# Reshaping a nanobody interface against a Bacillota alpha/beta hydrolase

The starting design was a 122-residue nanobody (VHH), modelled against an alpha/beta hydrolase from Bacillota. The target sequence may represent just one domain of that protein.

Target: MSTATVRKERLEFKSGGTACVGYLYGKSTEIPKPCIIMGAGFGGTQDTPSMVAVATAFAQAGFHAFTFDYRNLGESEGEIRQLVSVSDQQEDFMQAIRYIKKHPAVDETRLGL

Starting design: QVQLQESGGGLVQAGGSLRLSCAASGTISSNYFMGWYRQAPGKERELVAGIFSGFGPGYADSVKGRFTISRDNAKNTVYLQMNSLKPEDTAVYYCAVLVNEDVFDGGFSFYWGQGTQVTVSS

Predicted complex (target, then binder):
């Protein structure tokens, strides 16, 4: 049995009229797997080496990881770039959860935050 | 800061068993992962097994069914029981903790032990 390559799928979801961008990390499988959901820290973005390393570790162990950029940051929309609003980011995180639990590769009963 | 101490490595014949332990000391505010990576000569460090917060044990495909990870929460220690060892398991085994850094860093950090040699002879 060979080790499958960790892959990234680019996904978009809406939050408060804003399109947010995330990536689903995992190995190809026909069976839904548990998924950890990670937003970057305040003012950060999902493409940092440490977020990539975390997502990769979960994927290598046979789980999924969904990383995303909060609005105004990274690849996500927002007119006032790098504006950080705690309430907006809480909404973005909640919408990321609602979105990714519907993904066919994700076991909706086993989400981590 | 987190300090990690591995033990339990050594030389063993193919088919044999070893048990590695890793004790963590210092303050850990939160973590996503505590477990093991390994590195064979000329290869990149690779995941072996770990306790993934919220999900429990996770294993690389190459060791699944042969290795078992467990944790003693009272001692903040993880154990890797390695059964049915093969020459391909020969490597330096590193304990690792993946810690969620505070708001100022905005990221995550791996903390690594010094490594313990496991050698499996044919």
């Amino acid at each position: 049995m060979s080790t499958a390559t960790v892959r990234k799928e680019r996904l978009e979801f809406k939050s408060g009229g804003t399109a947010c961008v995330g990536y689903l990390y995992g190995k190809s499988t026909e069976i839904p797997k548990p998924c950890i959901i990670m937003g970057a820290g305040f003012g950060g973005t999902q493409d940092t080496p440490s977020m990539v390393a975390v997502a990769t570790a979960f994927a290598q162990a046979g789980f999924h990881a969904f990383t995303f950029d909060y609005r105004n940051l990274g690849e996500s929309e927002g007119e006032i770039r790098q504006l950080v609003s705690v309430s907006d980011q809480q909404e973005d995180f909640m919408q990321a959860i609602r979105y990714i639990k519907k993904h066919p590769a994700v076991d909706e009963t086993r989400l981590g935050l | 800061q987190v300090q990690l101490q591995e033990s339990g490595g050594g030389l063993v014949q193919a088919g044999g068993s070893l048990r590695l332990s890793c004790a963590a000391s210092g303050t850990i505010s939160s973590n996503y992962f505590m477990g093991w990576y390994r590195q064979a000569p000329g290869k990149e460090r690779e995941l072996v097994a770990g306790i993934f917060s919220g999900f429990g044990p996770g294993y690389a495909d190459s060791v699944k069914g042969r290795f078992t990870i467990s944790r003693d929460n009272a001692k903040n220690t993880v154990y890797l029981q390695m059964n049915s060892l093969k020459p391909e398991d020969t490597a330096v085994y590193y304990c690792a903790v993946l810690v969620n850094e505070d708001v100022f860093d905005g990221g995550f950090s791996f903390y690594w032990g010094q490594g313990t040699q496991v050698t499996v002879s044919s």

Residues are numbered sequentially along each chain, not by an antibody scheme. Nothing here was measured: the structures were predicted, and every effect on binding was inferred from a computer's assessment of the interface.

The nanobody sat on a largely hydrophobic surface. In CDR2, Phe52 lay against target Ala57, Phe58, Ala61 and Phe63. Phe55 met target Pro34, Cys35, Ile36, Phe58, Phe63, Leu111 and Gly112, and made a backbone hydrogen bond to target Arg110. Tyr32 in CDR1 touched target Ile36. In CDR3, Leu98 rested on target Val54, and Phe108 on target Met38 and Met51. From the framework, Leu47 met target Gln60 and Ala61, while Asp61 formed a salt bridge with target Lys27.

Each trial mutated the nanobody and was compared with the reference, the best design up to that point.

## CDR2 and the surface around target Phe58 and Phe63

Trial 1, F52W/G58D/V103A, lowered predicted affinity sharply, and the variant could not be placed reliably. In CDR2, tryptophan may have been too bulky for Phe52's spot, and aspartate put a charge where Gly58 had skimmed target Ala61 and Phe63. Val103 in CDR3 had no consistent contact to lose.

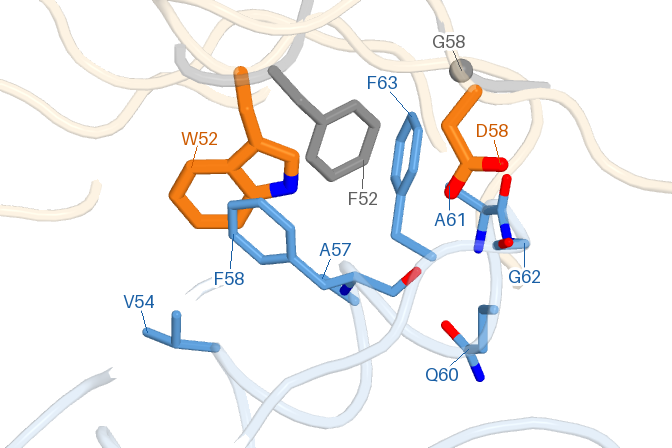
F52W and G58D overlaid on the reference pose near target Ala57, Phe58, Ala61 and Phe63, with old side chains gray, new ones orange and target residues blue. In every panel, a dashed line is a polar contact in that particular model; the text counts only contacts that most of the models share.

In trial 2, F55E/Y59R/G107D was expected to hurt binding badly, and no dependable pose emerged. Tyr59 in CDR2 had only grazed target Gln60 and Ala61, and Gly107 in CDR3 had no regular partner. The likeliest cause was the exchange of Phe55's ring for a carboxylate, which is costly to bury among nonpolar groups.

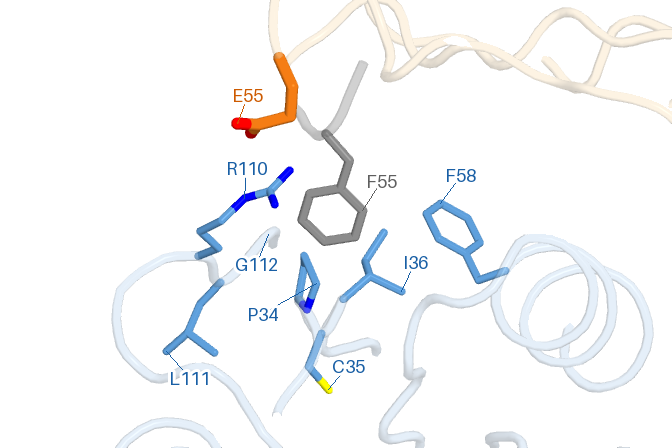
F55E superimposed on the reference pose beside target Pro34, Ile36, Phe58 and Leu111.

With P57T/V103I in trial 3, predicted affinity fell and the pose became uncertain. Pro57 in CDR2 had just brushed target Phe63, and Val103 had no lasting contact, so the contacts explained little. Proline restricts the backbone, and its removal may have loosened CDR2.

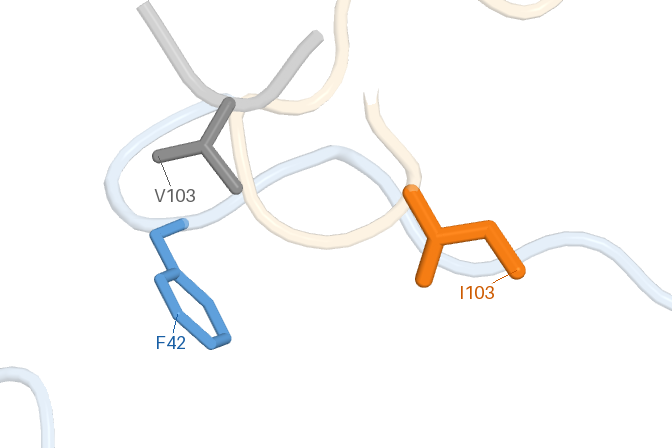
V103I overlaid on the reference pose near target Phe42.

Trial 4 introduced F52V/F55N, and predicted affinity dropped steeply. No clear binding position remained. Both CDR2 rings had shared target Phe58 and Phe63, and a short valine and a polar asparagine probably could not cover that surface.

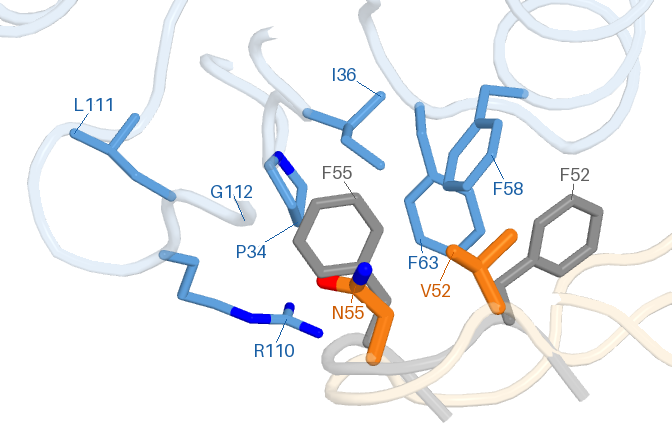
F55N and F52V superimposed on the reference pose near target Ile36, Phe58 and Phe63.

## CDR3, target Val54 and the loop around target Gly41

The CDR3 pair L98E/G107I in trial 5 was expected to help binding, and became the reference. Glu98 lay against target Val54 as leucine had, presumably through the nonpolar part of its side chain. Ile107, like the glycine, found no steady partner. Elsewhere, Asp105 gained contact with target Phe42, and Phe55 lost its hydrogen bond to target Arg110. Replacing a flexible glycine may have reshaped CDR3, but neither mutation was tested alone.

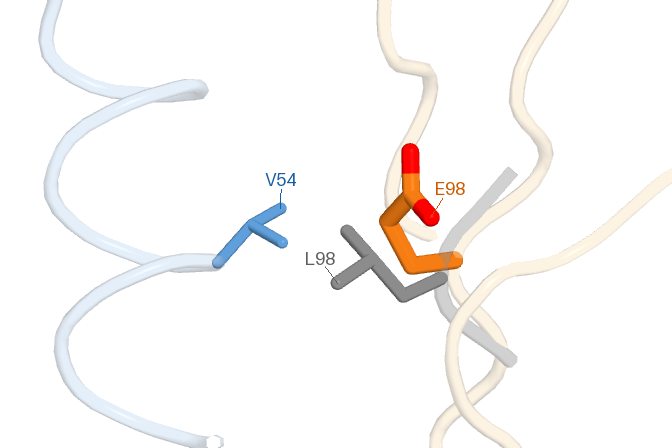
L98E beside target Val54.

Predicted affinity fell a long way with V103L/G106D in trial 6, leaving the pose unresolved. In the new reference, both CDR3 residues lightly touched target Gly39, and Gly106 also approached target Gly41 and Met51. So close to the target's backbone, there may have been no room for aspartate.

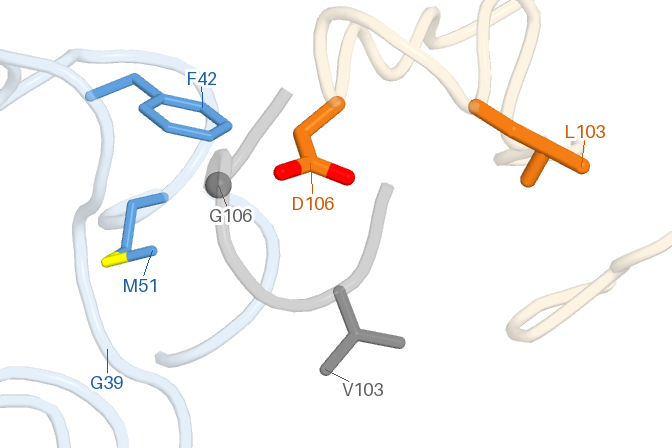
G106D and V103L overlaid on the reference pose near target Gly39, Phe42 and Met51.

Trial 7, V103D/D105F, left predicted affinity essentially unchanged and was not kept. Phe105 retained aspartate's contact with target Phe42 and added a main-chain hydrogen bond to it. However, Asp103 lost valine's faint contact with target Gly39, and Phe104 came away from target Phe93. The gains and losses may have cancelled.

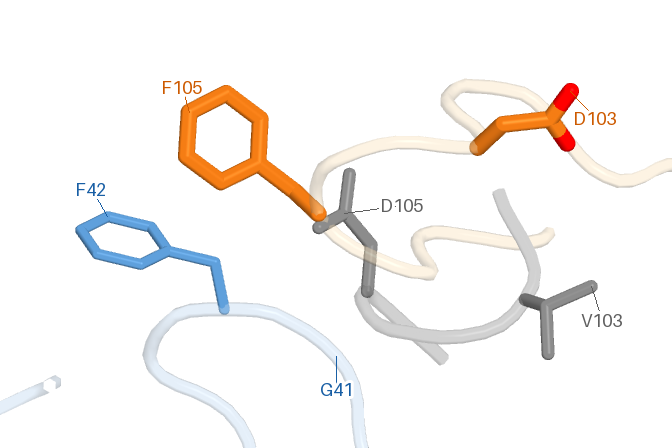
D105F and V103D beside target Gly41 and Phe42.

For F55S/D105N/G106T in trial 8, the prediction was a large loss of affinity, with no trustworthy pose. Serine removed Phe55's broad nonpolar surface, while threonine added a branched side chain at Gly106's close approach to the target. Either could have outweighed the mild change at Asp105, next to target Phe42.

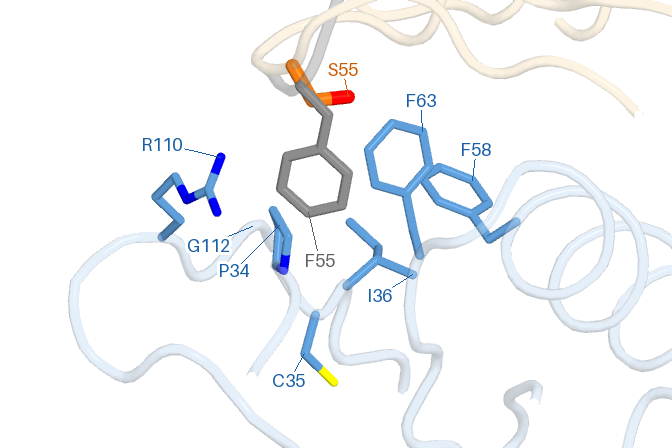
F55S superimposed on the reference pose among target Pro34, Ile36, Phe58 and Phe63.

## Aromatic side chains across the three CDRs

Trial 9 combined Y32K/F104Y and was expected to hurt binding severely. The variant had no settled position. Tyr32 had by then been lying against target Ile36, Met38, Phe58 and Leu113, an unfavorable setting for lysine's charge. Phe104 in CDR3 had touched target Phe93 and formed a main-chain hydrogen bond with target Gly41. The effect of its added hydroxyl could not be separated from that of the lysine.

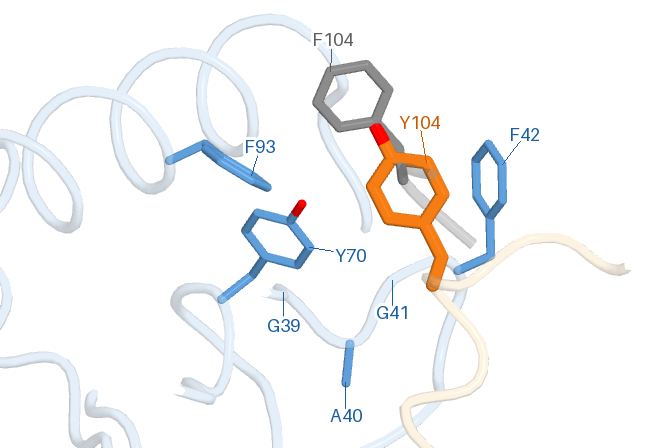
F104Y overlaid on the reference pose near target Gly41, Tyr70 and Phe93.

After G106L/F108Y in trial 10, predicted affinity was far lower and the pose was in doubt. Phe108 had covered target Met38, Ser50, Met51 and Val54, and tyrosine preserved its ring. Leucine in place of the tiny Gly106 was the more drastic change and the more plausible cause.

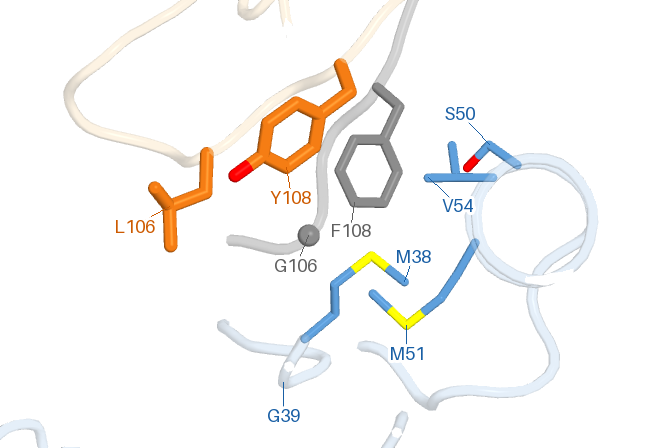
F108Y and G106L superimposed on the reference pose near target Met38, Gly39, Met51 and Val54.

P57A/F108I, in trial 11, brought a steep fall in predicted affinity and no convincing pose. Isoleucine was still hydrophobic, but lacked the flat face that Phe108 had presented to the target's methionines. Alanine also removed Pro57's restraint on CDR2, so either mutation could have contributed.

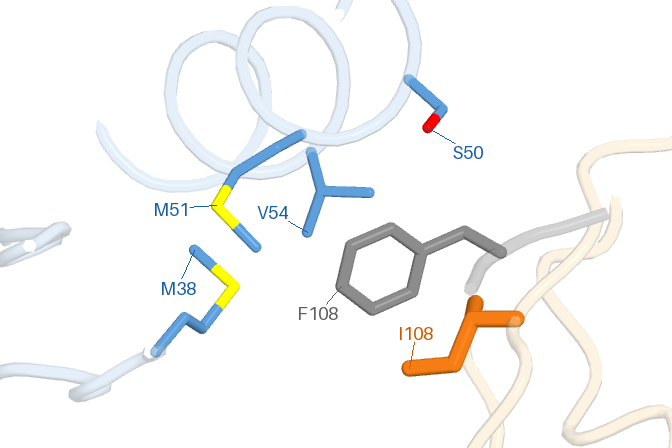
F108I overlaid on the reference pose beside target Met38, Ser50, Met51 and Val54.

In trial 12, Y32V/F55H/G106L cut predicted affinity heavily, and placement was again unreliable. Histidine offered a smaller, more polar ring to Phe55's hydrophobic site, and leucine may again have crowded target Gly39. Valine shortened Tyr32's reach toward target Ile36, but its share of the loss was unknown.

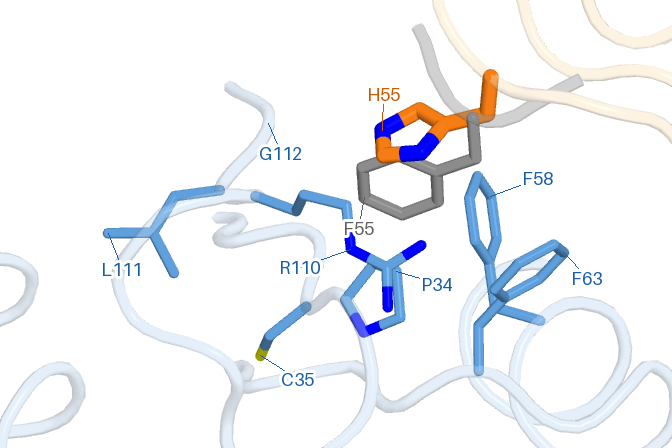
F55H superimposed on the reference pose among target Pro34, Phe58, Phe63 and Leu111.

Trial 13 tried F55T/F108S, which was expected to weaken binding greatly and gave no firm pose. Small hydroxyl-bearing residues replaced rings in both CDR2 and CDR3, probably leaving the patches around target Ile36 and Met51 poorly covered.

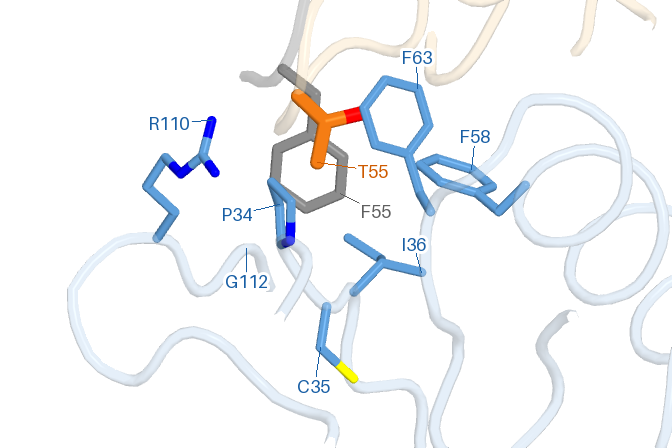
F55T overlaid on the reference pose near target Pro34, Ile36, Phe58 and Phe63.

## CDR3 and the helices bearing target Val54 and Gln90

With E98I/F104M in trial 14, predicted affinity rose, and the variant became the reference. Phe104 had contacted target Gly41 and Phe93. Met104 instead lay along target Tyr70, Gln89, Gln90 and Phe93, with a backbone hydrogen bond to Tyr70, suggesting that a flexible chain suited this site. Ile98 removed a charge beside target Val54, though it only skimmed that residue and target Ala57. Phe55 regained its bond to target Arg110, and Asp105 came against target Gly41. Either mutation could have driven the gain.

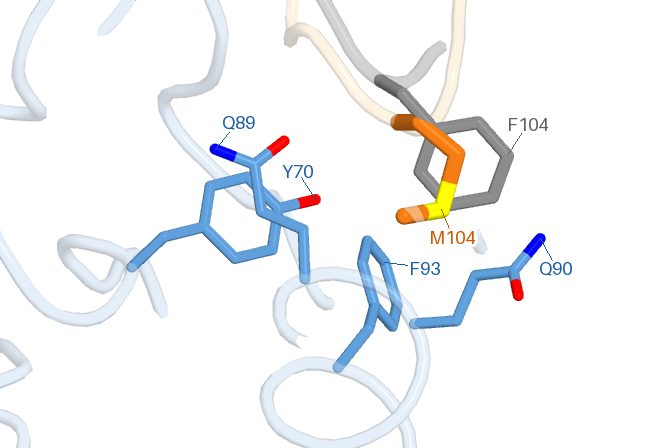
F104M beside target Tyr70, Gln89, Gln90 and Phe93.

Trial 15, Y32V/F108Y/S109R, was expected to help binding and was carried forward. Tyr32 had no longer been in steady contact, and Val32 lightly touched target Phe58. Tyr108 kept phenylalanine's contacts with target Met38, Met51 and Val54, while neither serine nor arginine at CDR3 position 109 engaged the target consistently. Ile98 settled onto target Val54, but Met104 lost target Phe93 and Asp105 lost some contact with target Gly41.

These shifts did not clearly explain the gain. Y32V and F108Y had each appeared in a much poorer variant containing G106L, which illustrated why a combination's result cannot be assigned to all its members.

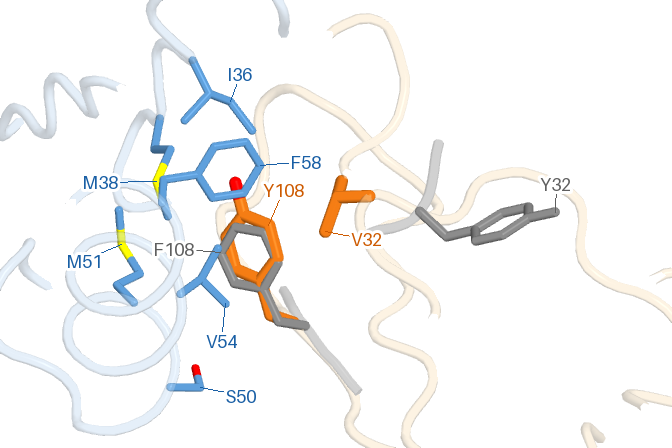
F108Y and Y32V near target Met38, Met51, Val54 and Phe58.

D105S/Y108F in trial 16 lowered predicted affinity sharply. Yet Ser105 kept aspartate's main-chain hydrogen bond with target Gly41 and added contact with target Phe42, and Phe108 met the same residues as tyrosine. The lost charge or the lost tyrosine hydroxyl may have mattered, but the contacts did not show how.

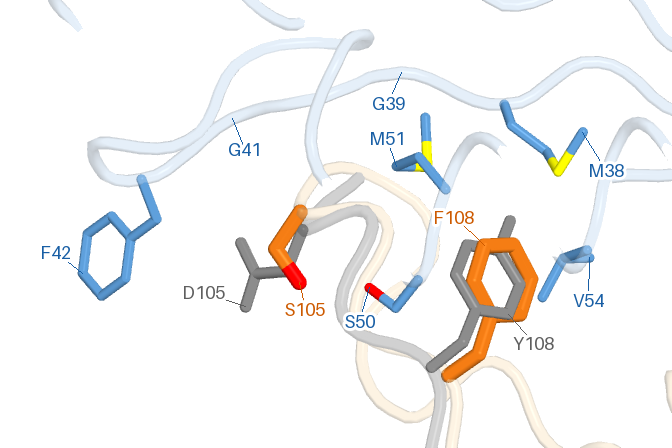
Y108F and D105S near target Met38, Gly41, Phe42 and Met51.

In trial 17, I98L/M104Y was expected to hurt binding. Leu98 still met target Val54. Tyr104 kept the backbone bond to target Tyr70 and the contact with target Gln90, but traded methionine's packing against target Tyr70 and Gln89 for target Phe93. Val32 moved closer to target Phe58, while Phe110 in CDR3 lost target Ser50 and Val54. The stiffer ring may have shifted the loop, although the leucine could also have contributed.

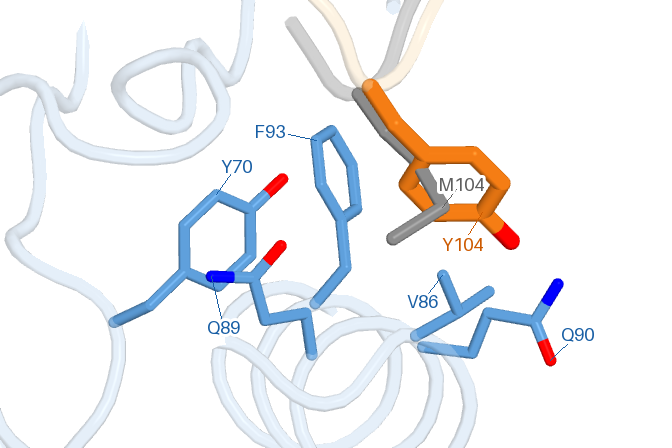
M104Y among target Tyr70, Gln89, Gln90 and Phe93.

Trial 18, F55E/Y108L/F110Y, produced a large drop in predicted affinity and no credible pose. Glutamate again put a charge in Phe55's hydrophobic site, and leucine removed the ring over target Met38 and Met51. Tyrosine added a hydroxyl where Phe110 had met target Ser50, Ala53 and Val54, with an effect that could not be isolated.

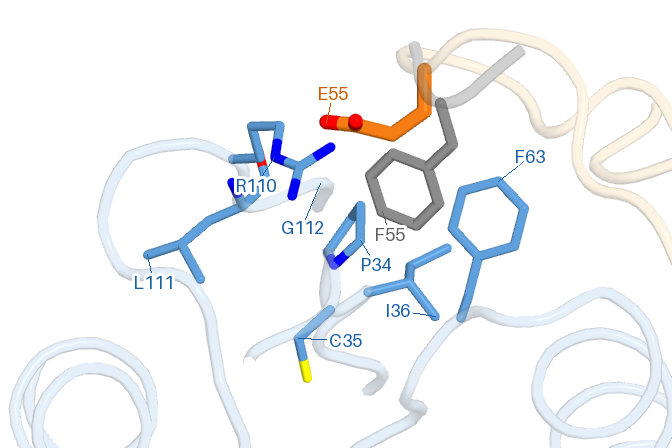
F55E beside target Pro34, Ile36, Phe63 and Leu111.

## The interface as a whole

The best design came from trial 15 and differed from the start by Y32V/L98I/F104M/G107I/F108Y/S109R. Its interface was modelled with confidence, and its predicted affinity was far higher than the starting design's.

Final design: QVQLQESGGGLVQAGGSLRLSCAASGTISSNVFMGWYRQAPGKERELVAGIFSGFGPGYADSVKGRFTISRDNAKNTVYLQMNSLKPEDTAVYYCAVIVNEDVMDGIYRFYWGQGTQVTVSS

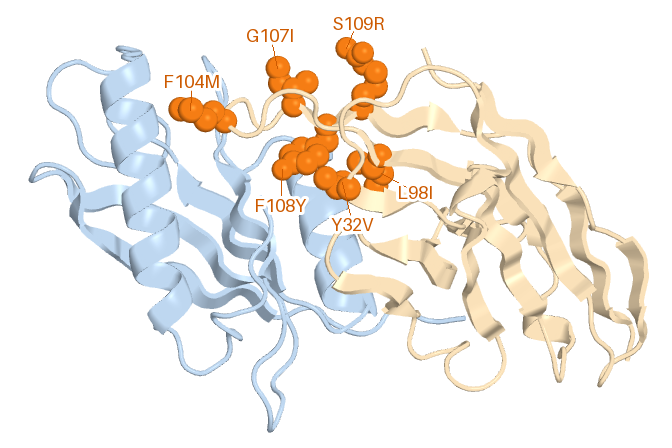
The final complex, with the target pale blue, the nanobody pale orange and side chains that differ from the start shown as orange spheres.

The predictions favored keeping Phe52 and Phe55 on the hydrophobic surface around target Ile36, Phe58 and Phe63. Every variant that replaced either fared far worse, though always alongside other mutations. The framework contacts from Leu47 and Asp61 persisted but were never tested.

In CDR3, they favored an aromatic ring at 108 over target Met38 and Met51, tyrosine in the best design, with Ile98 and Phe110 against target Val54. Flexible Met104 suited the site between target Tyr70, Gln89 and Gln90, and Val103 ended up against target Phe93 and Leu113. Asp105 and Gly106 made main-chain hydrogen bonds with target Gly41 and Gly39, respectively. Val32, Ile107 and Arg109 arrived with improvements but had no clear contact role.

The changes to avoid, by these predictions, were polar or charged residues at 55, any side chain at 106, loss of the ring at 108 and, less certainly, replacement of Pro57.